User: The target is sporulation protein YabP from Proteinivoraceae.

Target sequence: MSLEKQRENKEHKLVLTNQKKLEITGIEEVDSFNQEEIILVTFDNDLLAIKGEDLNVKNLSTDVGKVSIEGTVYEIIYAADKDSGKKGKGIIGKLFR

Starting antibody Fv, with heavy (HC) and light (LC) chains each numbered sequentially: VH: QVQLVQSGAEVKKPGSSVKVSCKASGGRSRPYNISWVRQAPGQGLEWMGWIFSFTGETNYAQKFQGRVIITADESSNTAYMELNSLKSEDTAVYYCAKIRLIDSGEDNPKLAILFIIWGQGTMVTVSS VL: DIVLTQTPLSLPVSLGDQASISCRSSQSLLDSNGNMGFHWYLQKPGQSPKLLIYKVSNRYSGVPDRFSGSGSGTDFTLKISRVEAEDLGVYFCSQSVSTDDVTFGAGTKLELK

Structure prediction before any mutation:
Amino acid sequence: MSLEKQRENKEHKLVLTNQKKLEITGIEEVDSFNQEEIILVTFDNDLLAIKGEDLNVKNLSTDVGKVSIEGTVYEIIYAADKDSGKKGKGIIGKLFR
Amino acid sequence: QVQLVQSGAEVKKPGSSVKVSCKASGGRSRPYNISWVRQAPGQGLEWMGWIFSFTGETNYAQKFQGRVIITADESSNTAYMELNSLKSEDTAVYYCAKIRLIDSGEDNPKLAILFIIWGQGTMVTVSS
Amino acid sequence: DIVLTQTPLSLPVSLGDQASISCRSSQSLLDSNGNMGFHWYLQKPGQSPKLLIYKVSNRYSGVPDRFSGSGSGTDFTLKISRVEAEDLGVYFCSQSVSTDDVTFGAGTKLELK
């Protein structure tokens, strides 16, 4: 049995400190942001929504795929984004309206 | 490789409106964040505004506030720019561009905006 | 709001020359983080603009290393160490200090003597 290579070169990890500071690795890009919602794209092309209050992107390093977010974090939600999947419906539609 | 394909050239009279489309193809299934930039003949580039296509949130350059409407259709991966009350100085090539947010670096949260993929442009001519 | 002034507006060259294009901002683009949302785009004849250099000095993917950007605060420079035919066109400086304020310079046309 051949070992399957990791599909990504970099680990995806979240560290949330005191509900206020969120450090994330394995991020391909910031899709959109405001003070209540930040939408990220992972290296696996999945959507990651951070919902909260007074949110700010403090650091973004696209070379290493790292994002630091500060504010009050209420929700951390993943949604798959598949080429043949539904658009604007189901879980993705609920999370992002 | 993603491509942005815009609608064809248009000839308009002063006082009318134009709506230019920008369809993304060859990439991922979810919509792209799009900016609109125009270029009058022999002139430089002028930013008009952008849309975060997932949320529908828009931001317009002050010069175009009240005349421009940028929208996106998530199901078709198509963004639109509508410019109302056209004048002869609105004669230009209108470009759509995929934006990318990049880091500003250190402690304060600043993001810069890049136009990384451009459509082919749409000539809009406004003449009497 | 922020005005970018490019000089020269036209730069005649011979192939193989060094070229230098300047852009001056009406106000400092240096943010409190030490970053500058200052970029260069190239529009070749008959083509759409393309991103060349971002954040002052970073070459975008596929841009040859003969292109270099430098500058700080209000004064920015694009240099081409040895001009090739494919480098001809109009160079635009741009600023995007924030996502809601994007402006461009008037352009510098790099053309053959």

All structures and binding effects here are computed predictions, not measurements.

What happens with HC Arg28 to Asn together with LC Thr99 to Tyr?

Expert: Predicted binding is essentially unchanged. In CDR-H1, Arg28 forms a salt bridge with target Glu29, whereas Asn only grazes target Lys87. In CDR-L3, Tyr99 rests against target Phe33, as Thr does. HC Phe54 gains contact with target Phe96, and HC Leu111 with target Leu60, which may offset the lost bridge. The starting sequence remains the working design.

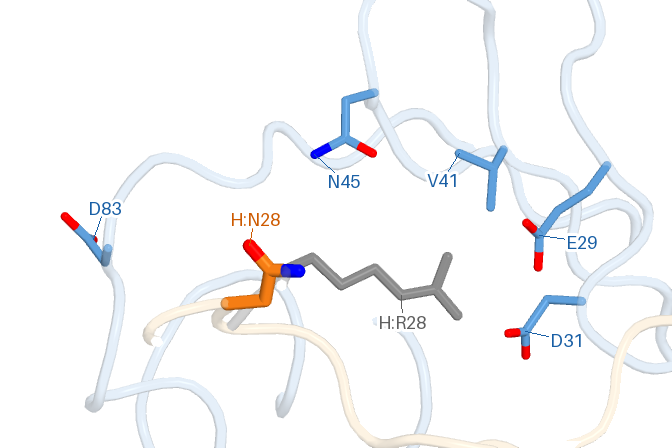
HC Arg28 to Asn near target Glu29 and Asp31, with the old side chain gray, the new one orange and target residues blue. Each close-up shows one of several predicted models, with close polar atoms joined by dashes; the text counts only contacts that most of the models share.

User: What about HC Pro109 to Phe?

Expert: This mutation is predicted to be harmless, but no help. Pro109, in CDR-H3, lies against target Asn56 and Lys58. Phe keeps only the Lys58 contact, while HC Phe54 again reaches target Phe96. The working design keeps Pro.

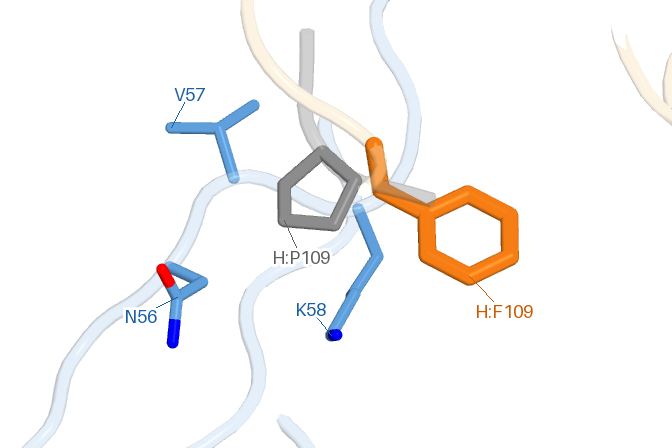
HC Pro109 to Phe beside target Asn56, Val57 and Lys58.

User: And HC Pro109 to Tyr?

Expert: Predicted binding stays about level. Tyr leaves target Asn56 and Lys58 and merely brushes target Gln35, and the contact between HC Phe54 and target Phe96 appears here too. Proline's own contacts therefore seem dispensable, though nothing favors replacing it.

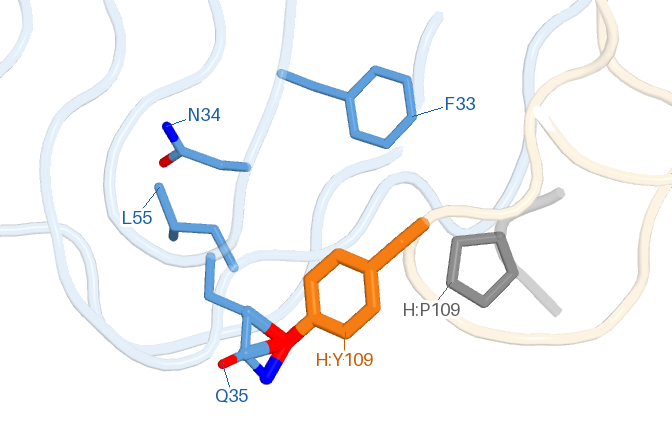
HC Pro109 to Tyr near target Asn34 and Gln35, with the old binder laid onto the new pose.

User: How does HC Arg100 to Asp fare?

Expert: The modelled interface deteriorates. Arg100, in CDR-H3, hydrogen-bonds to the backbone of target Glu28 and forms a salt bridge with target Glu29. The variant cannot be placed reliably, so its contacts are unknown, but a negative charge facing these glutamates would plausibly be repelled. Arg stays.

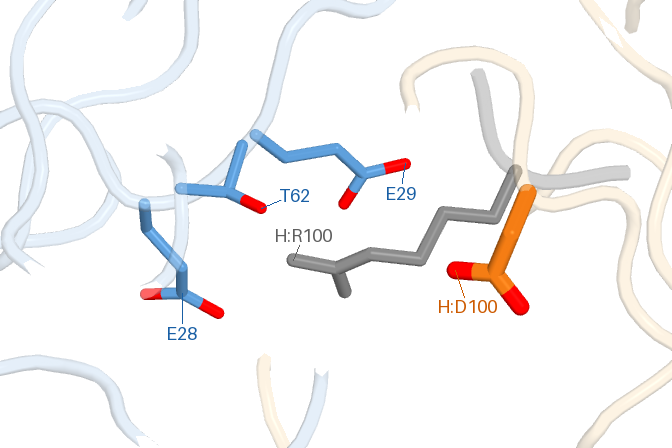
HC Arg100 to Asp near target Glu28 and Glu29.

User: What comes of HC Asn33 to Thr with HC Phe52 to Tyr?

Expert: The pair is predicted to be harmful and is dropped. Asn33, in CDR-H1, hydrogen-bonds to the backbone of target Asp31, and Phe52, in CDR-H2, sits against target Ser32 and Phe33. The variant's position on the target is too uncertain to read. A branched side chain or an added hydroxyl might fit poorly along this strand, but neither mutation can be singled out.

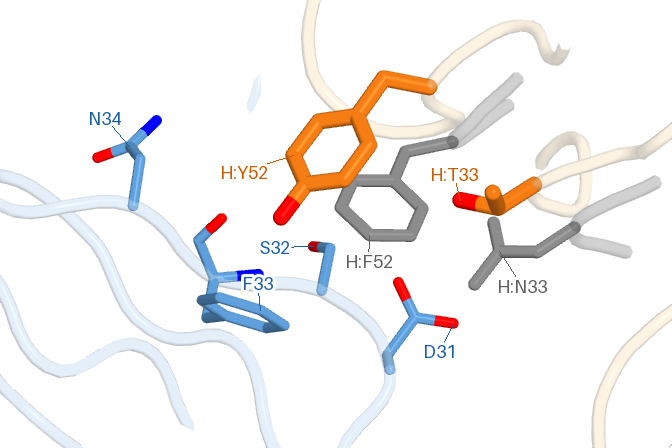
HC Asn33 to Thr and HC Phe52 to Tyr by target Asp31, Ser32 and Phe33, with the variant laid onto the earlier pose.

User: What does HC Ser29 to Arg do?

Expert: It leaves predicted binding much the same. Ser29, in CDR-H1, hydrogen-bonds to target Asp81. Arg forms no salt bridge in its place and only skims target Gly85. A new hydrogen bond from HC Asp103 to target Thr62 may compensate. Ser is retained.

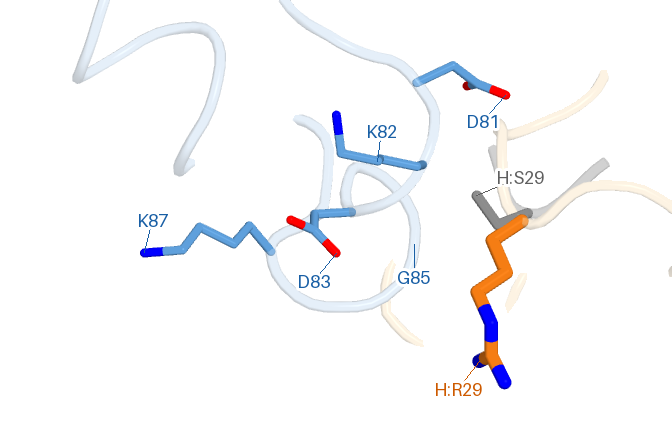
HC Ser29 to Arg beside target Asp81, Lys82 and Gly85.

User: How about HC Leu101 to Tyr?

Expert: Predicted binding is reduced. Leu101, in CDR-H3, nestles against target Val30 and Phe33. Tyr touches both as well, but LC Thr99 loses contact with target Phe33, although HC Phe54 gains target Phe96. The rigid, hydroxyl-bearing ring may be too bulky or polar for this hydrophobic spot, so Leu stays.

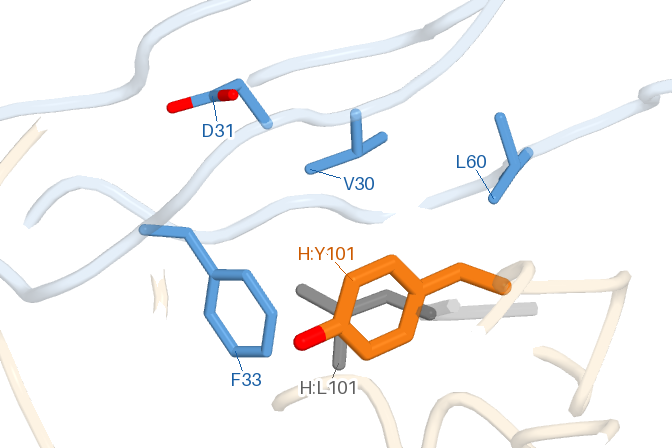
HC Leu101 to Tyr against target Val30 and Phe33.

User: What about HC Asn33 to Asp with HC Asp103 to Ser?

Expert: Together they are predicted to be harmful. Asp33 gives up the hydrogen bond to the backbone of target Asp31 and brings a negative charge close to that acidic residue. In CDR-H3, Ser103 touches target Leu60 just as Asp does. Repulsion is the likelier cause, though this variant does not isolate it. Neither mutation is kept.

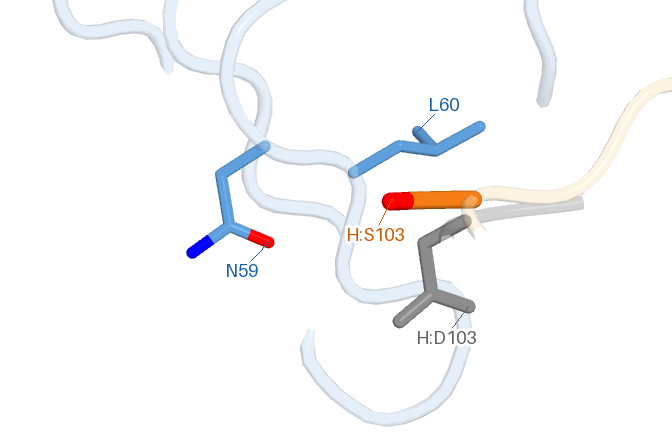
HC Asp103 to Ser near target Asn59 and Leu60.

User: And HC Asp103 to Phe with HC Asn108 to Asp?

Expert: The modelled interface deteriorates. Phe103 trades target Leu60 for Val30, Val57, Lys58 and Asn59, and the binder shifts, with HC Phe54 meeting target Phe96. Also in CDR-H3, Asn108 is at the fringe of target Lys58, and Asp stays marginal, near Lys58 and Asn59. The contacts do not explain the decline, but they show that touching more residues need not help. The working design is unchanged.

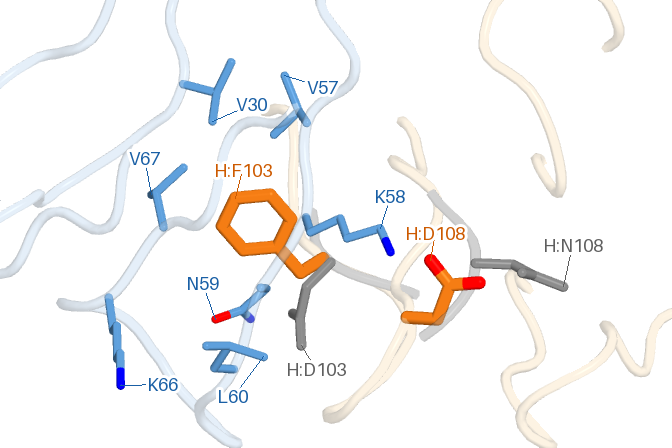
HC Asp103 to Phe and HC Asn108 to Asp near target Val30, Val57, Lys58 and Asn59.

User: What happens with HC Thr55 to Leu?

Expert: Predicted binding is improved. Thr55, in CDR-H2, hardly reaches target Ser32, Glu37 and Ile39. Leu settles against all of them and against target Phe33. Its longer, nonpolar side chain probably fills space that Thr leaves open, covering the hydrophobic surfaces of Phe33 and Ile39. Leu55 joins the working design.

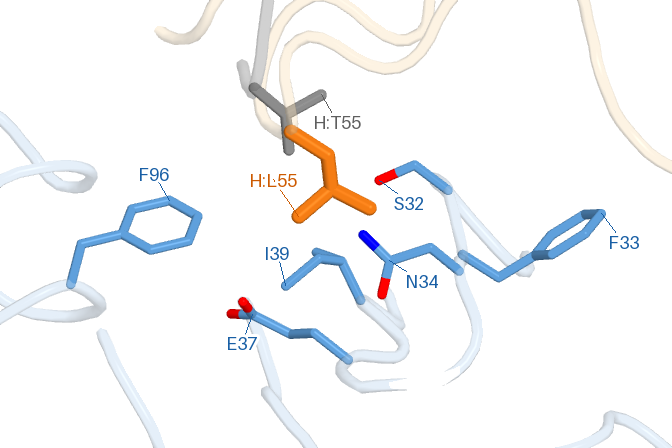
HC Thr55 to Leu among target Ser32, Phe33, Glu37 and Ile39.

User: How does LC Thr99 to Phe fare?

Expert: It is predicted to be harmless, with no gain over the Leu55 working design. Phe meets target Phe33, as Thr does, while HC Leu101 loses touch with target Val30. An aromatic ring seems to offer no net advantage here, and Thr stays.

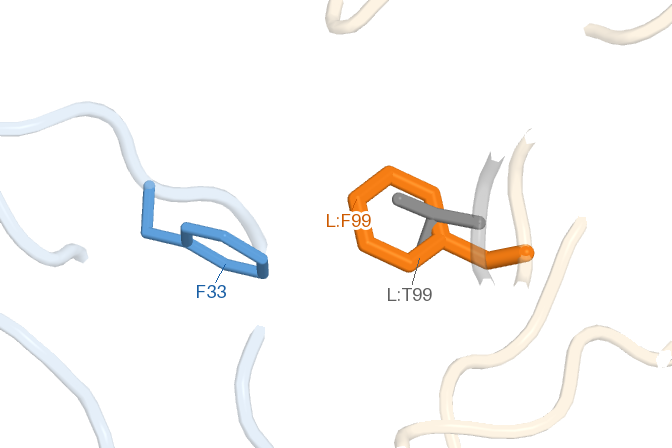
LC Thr99 to Phe next to target Phe33.

User: What about HC Leu101 to Met?

Expert: Predicted binding is effectively unchanged. Met keeps leucine's contacts with target Val30 and Phe33. Set beside the Tyr variant, this suggests that the site suits a medium-sized hydrophobic side chain, branched or not. The working design keeps Leu.

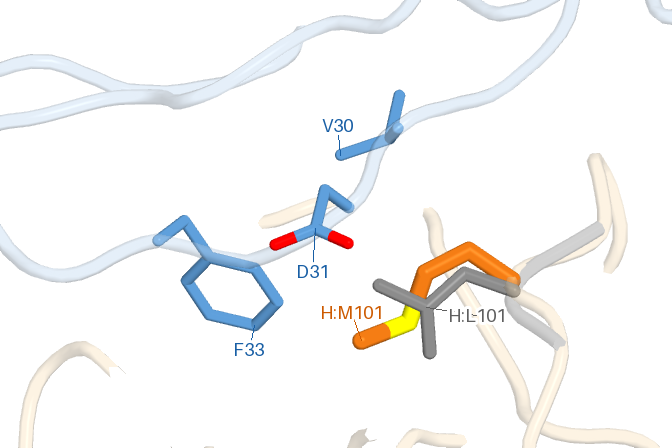
HC Leu101 to Met against target Val30 and Phe33.

User: And HC Asn33 to His?

Expert: The modelled interface deteriorates sharply. In the working design, Asn33 hydrogen-bonds to both the backbone and the side chain of target Asp31. His keeps only the backbone bond and presses against target Asp31 and Ser32, while HC Ser29 loses its hydrogen bond to target Asp81. The ring may crowd the strand and disturb the rest of CDR-H1. Asn remains.

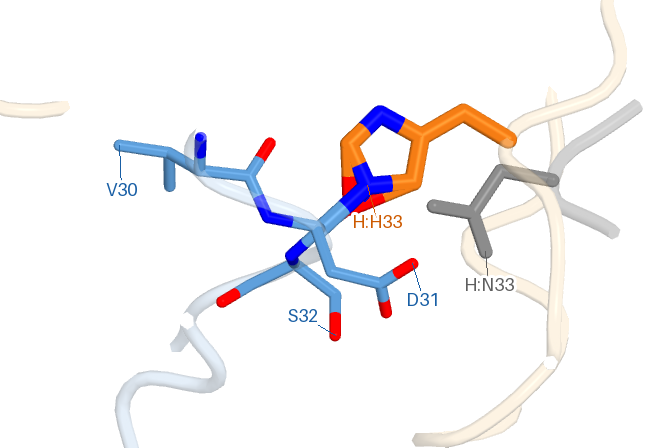
HC Asn33 to His beside target Asp31 and Ser32.

User: What does HC Asn108 to Tyr do?

Expert: Predicted binding holds about steady. Asn108 lies against target Asn56 in the working design, and Tyr leans on target Lys58 instead. Elsewhere, HC Leu114 and LC Tyr54 meet target Leu3, the latter also hydrogen-bonding to its backbone. These contacts near the start of the target chain bring no clear benefit, and the mutation is not adopted.

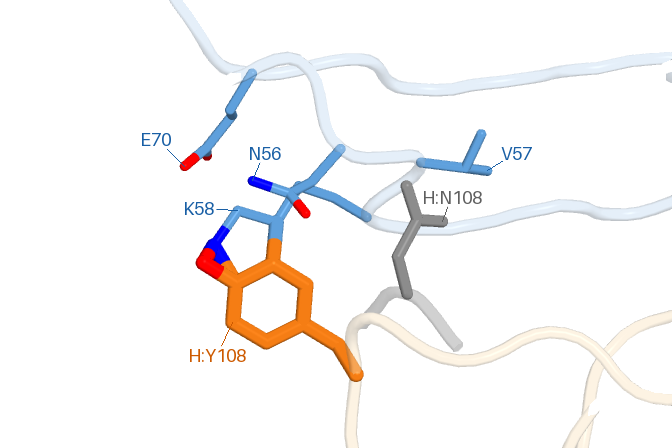
HC Asn108 to Tyr near target Asn56 and Lys58, with the old binder laid onto the new pose.

User: What comes of HC Asn33 to Ser with HC Asp103 to Met?

Expert: The pair is predicted to be helpful. Ser33 keeps the backbone hydrogen bond to target Asp31 and gives up the side-chain one. Since His does the same and fares badly, size may matter more than that bond. Met103 loses the hydrogen bond that Asp makes to target Thr62 in the working design, but lies along target Asn59 and Leu60, plausibly a better partner for leucine than a charged group.

The binder also shifts. HC Arg28 gains a salt bridge with target Asp31, and HC Glu57 meets target Asn34. HC Arg30 leaves target Val41 and hydrogen-bonds to the backbone of target Ala80, while HC Asp107 loses a salt bridge with target Lys58. The credit cannot be divided between the mutations, and both enter the working design.

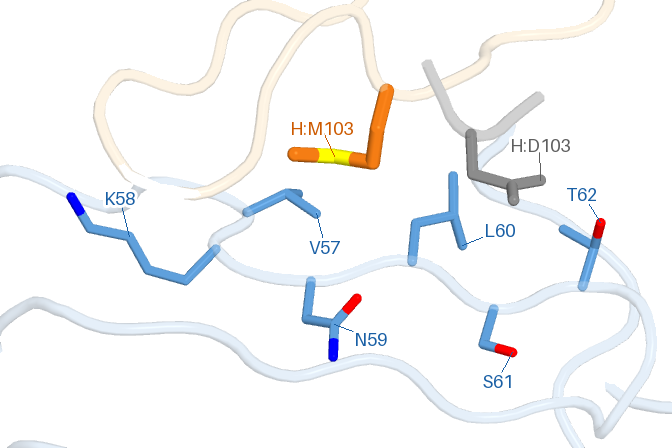
HC Asp103 to Met by target Asn59, Leu60 and Thr62.

User: How about HC Ser33 to Thr with HC Leu55 to Tyr?

Expert: Predicted binding is greatly reduced. Thr33 preserves the backbone hydrogen bond to target Asp31. Tyr55 still touches target Ser32, Glu37 and Ile39 but loses Phe33. HC Glu57 also parts from target Asn34, though HC Arg28 gains a salt bridge with target Glu29. Tyr may be too large for leucine's niche, or Thr's extra methyl may crowd the strand. Both are discarded.

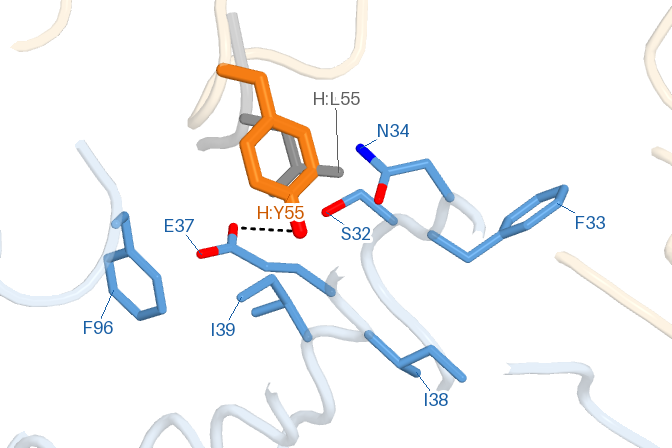
HC Leu55 to Tyr among target Ser32, Phe33, Glu37 and Ile39.

User: And HC Ile102 to Leu with HC Pro109 to Ile?

Expert: This combination is predicted to be harmful. At CDR-H3 position 102, either side chain only grazes target Leu60. Ile109 contacts target Asn56 in place of Lys58, while HC Arg100 loses contact with target Glu29, and HC Leu111 with target Val57. The loop may sit less well, but since Phe and Tyr are tolerated at 109, losing proline alone is an unlikely explanation. Neither mutation is kept.

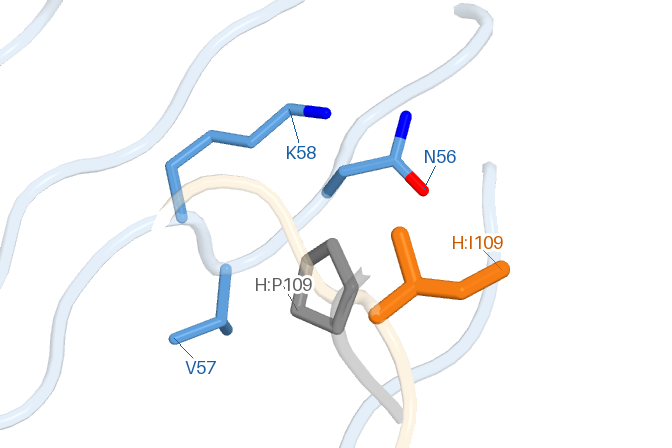
HC Pro109 to Ile beside target Asn56, Val57 and Lys58.

User: Which design comes out best, and what does this target want from a binder?

Expert: The best design carries HC Asn33 to Ser, Thr55 to Leu and Asp103 to Met. Its predicted binding is much improved over the start, with moderate confidence in the modelled interface.

Final sequence: VH: QVQLVQSGAEVKKPGSSVKVSCKASGGRSRPYSISWVRQAPGQGLEWMGWIFSFLGETNYAQKFQGRVIITADESSNTAYMELNSLKSEDTAVYYCAKIRLIMSGEDNPKLAILFIIWGQGTMVTVSS VL: DIVLTQTPLSLPVSLGDQASISCRSSQSLLDSNGNMGFHWYLQKPGQSPKLLIYKVSNRYSGVPDRFSGSGSGTDFTLKISRVEAEDLGVYFCSQSVSTDDVTFGAGTKLELK

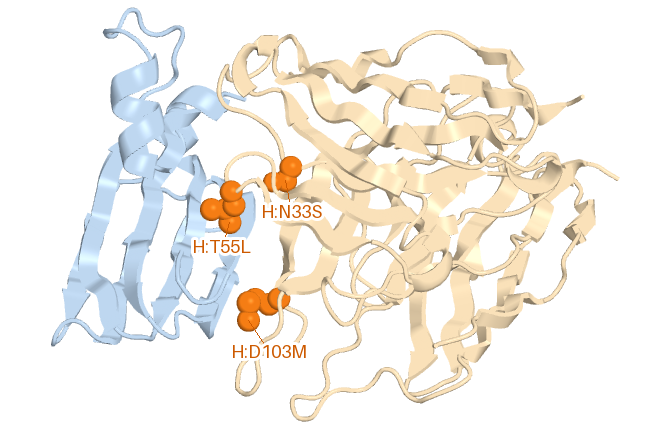
The whole final complex, with the target pale blue, the binder pale orange and side chains that differ from the start as orange spheres.

The predictions favor hydrophobic cover around target Phe33, supplied by HC Phe52, Leu55, Leu101 and Leu111, with LC Thr99 alongside. Leu at HC 55, which also reaches target Ile39, is the only gain traced to a single mutation. HC 101 accepts Leu or Met against target Val30, and HC Phe54 covers target Ile39, Leu47 and Phe96. Flexible Met at HC 103 appears to suit target Leu60, with Ser at HC 33 as its companion mutation.

They also favor a small, neutral residue at HC 33, such as Ser or Asn, hydrogen-bonding to the backbone of target Asp31. Positive charge suits the nearby acidic surface, where HC Arg28 pairs with target Asp31, and HC Lys98 and Arg100 meet target Glu29. HC Ser29 and Arg30 hold the target stretch from Ala79 to Lys82.

The predictions disfavor acidic residues facing target Glu29 or Asp31, His at HC 33 and Tyr at HC 101. Thr at HC 33, Tyr at HC 52 or 55 and Phe at HC 103 are suspect, though each appears only in paired mutations. Aromatic rings at HC 108, HC 109 and LC 99 are tolerated but add nothing, so a close fit appears to matter more than bulk.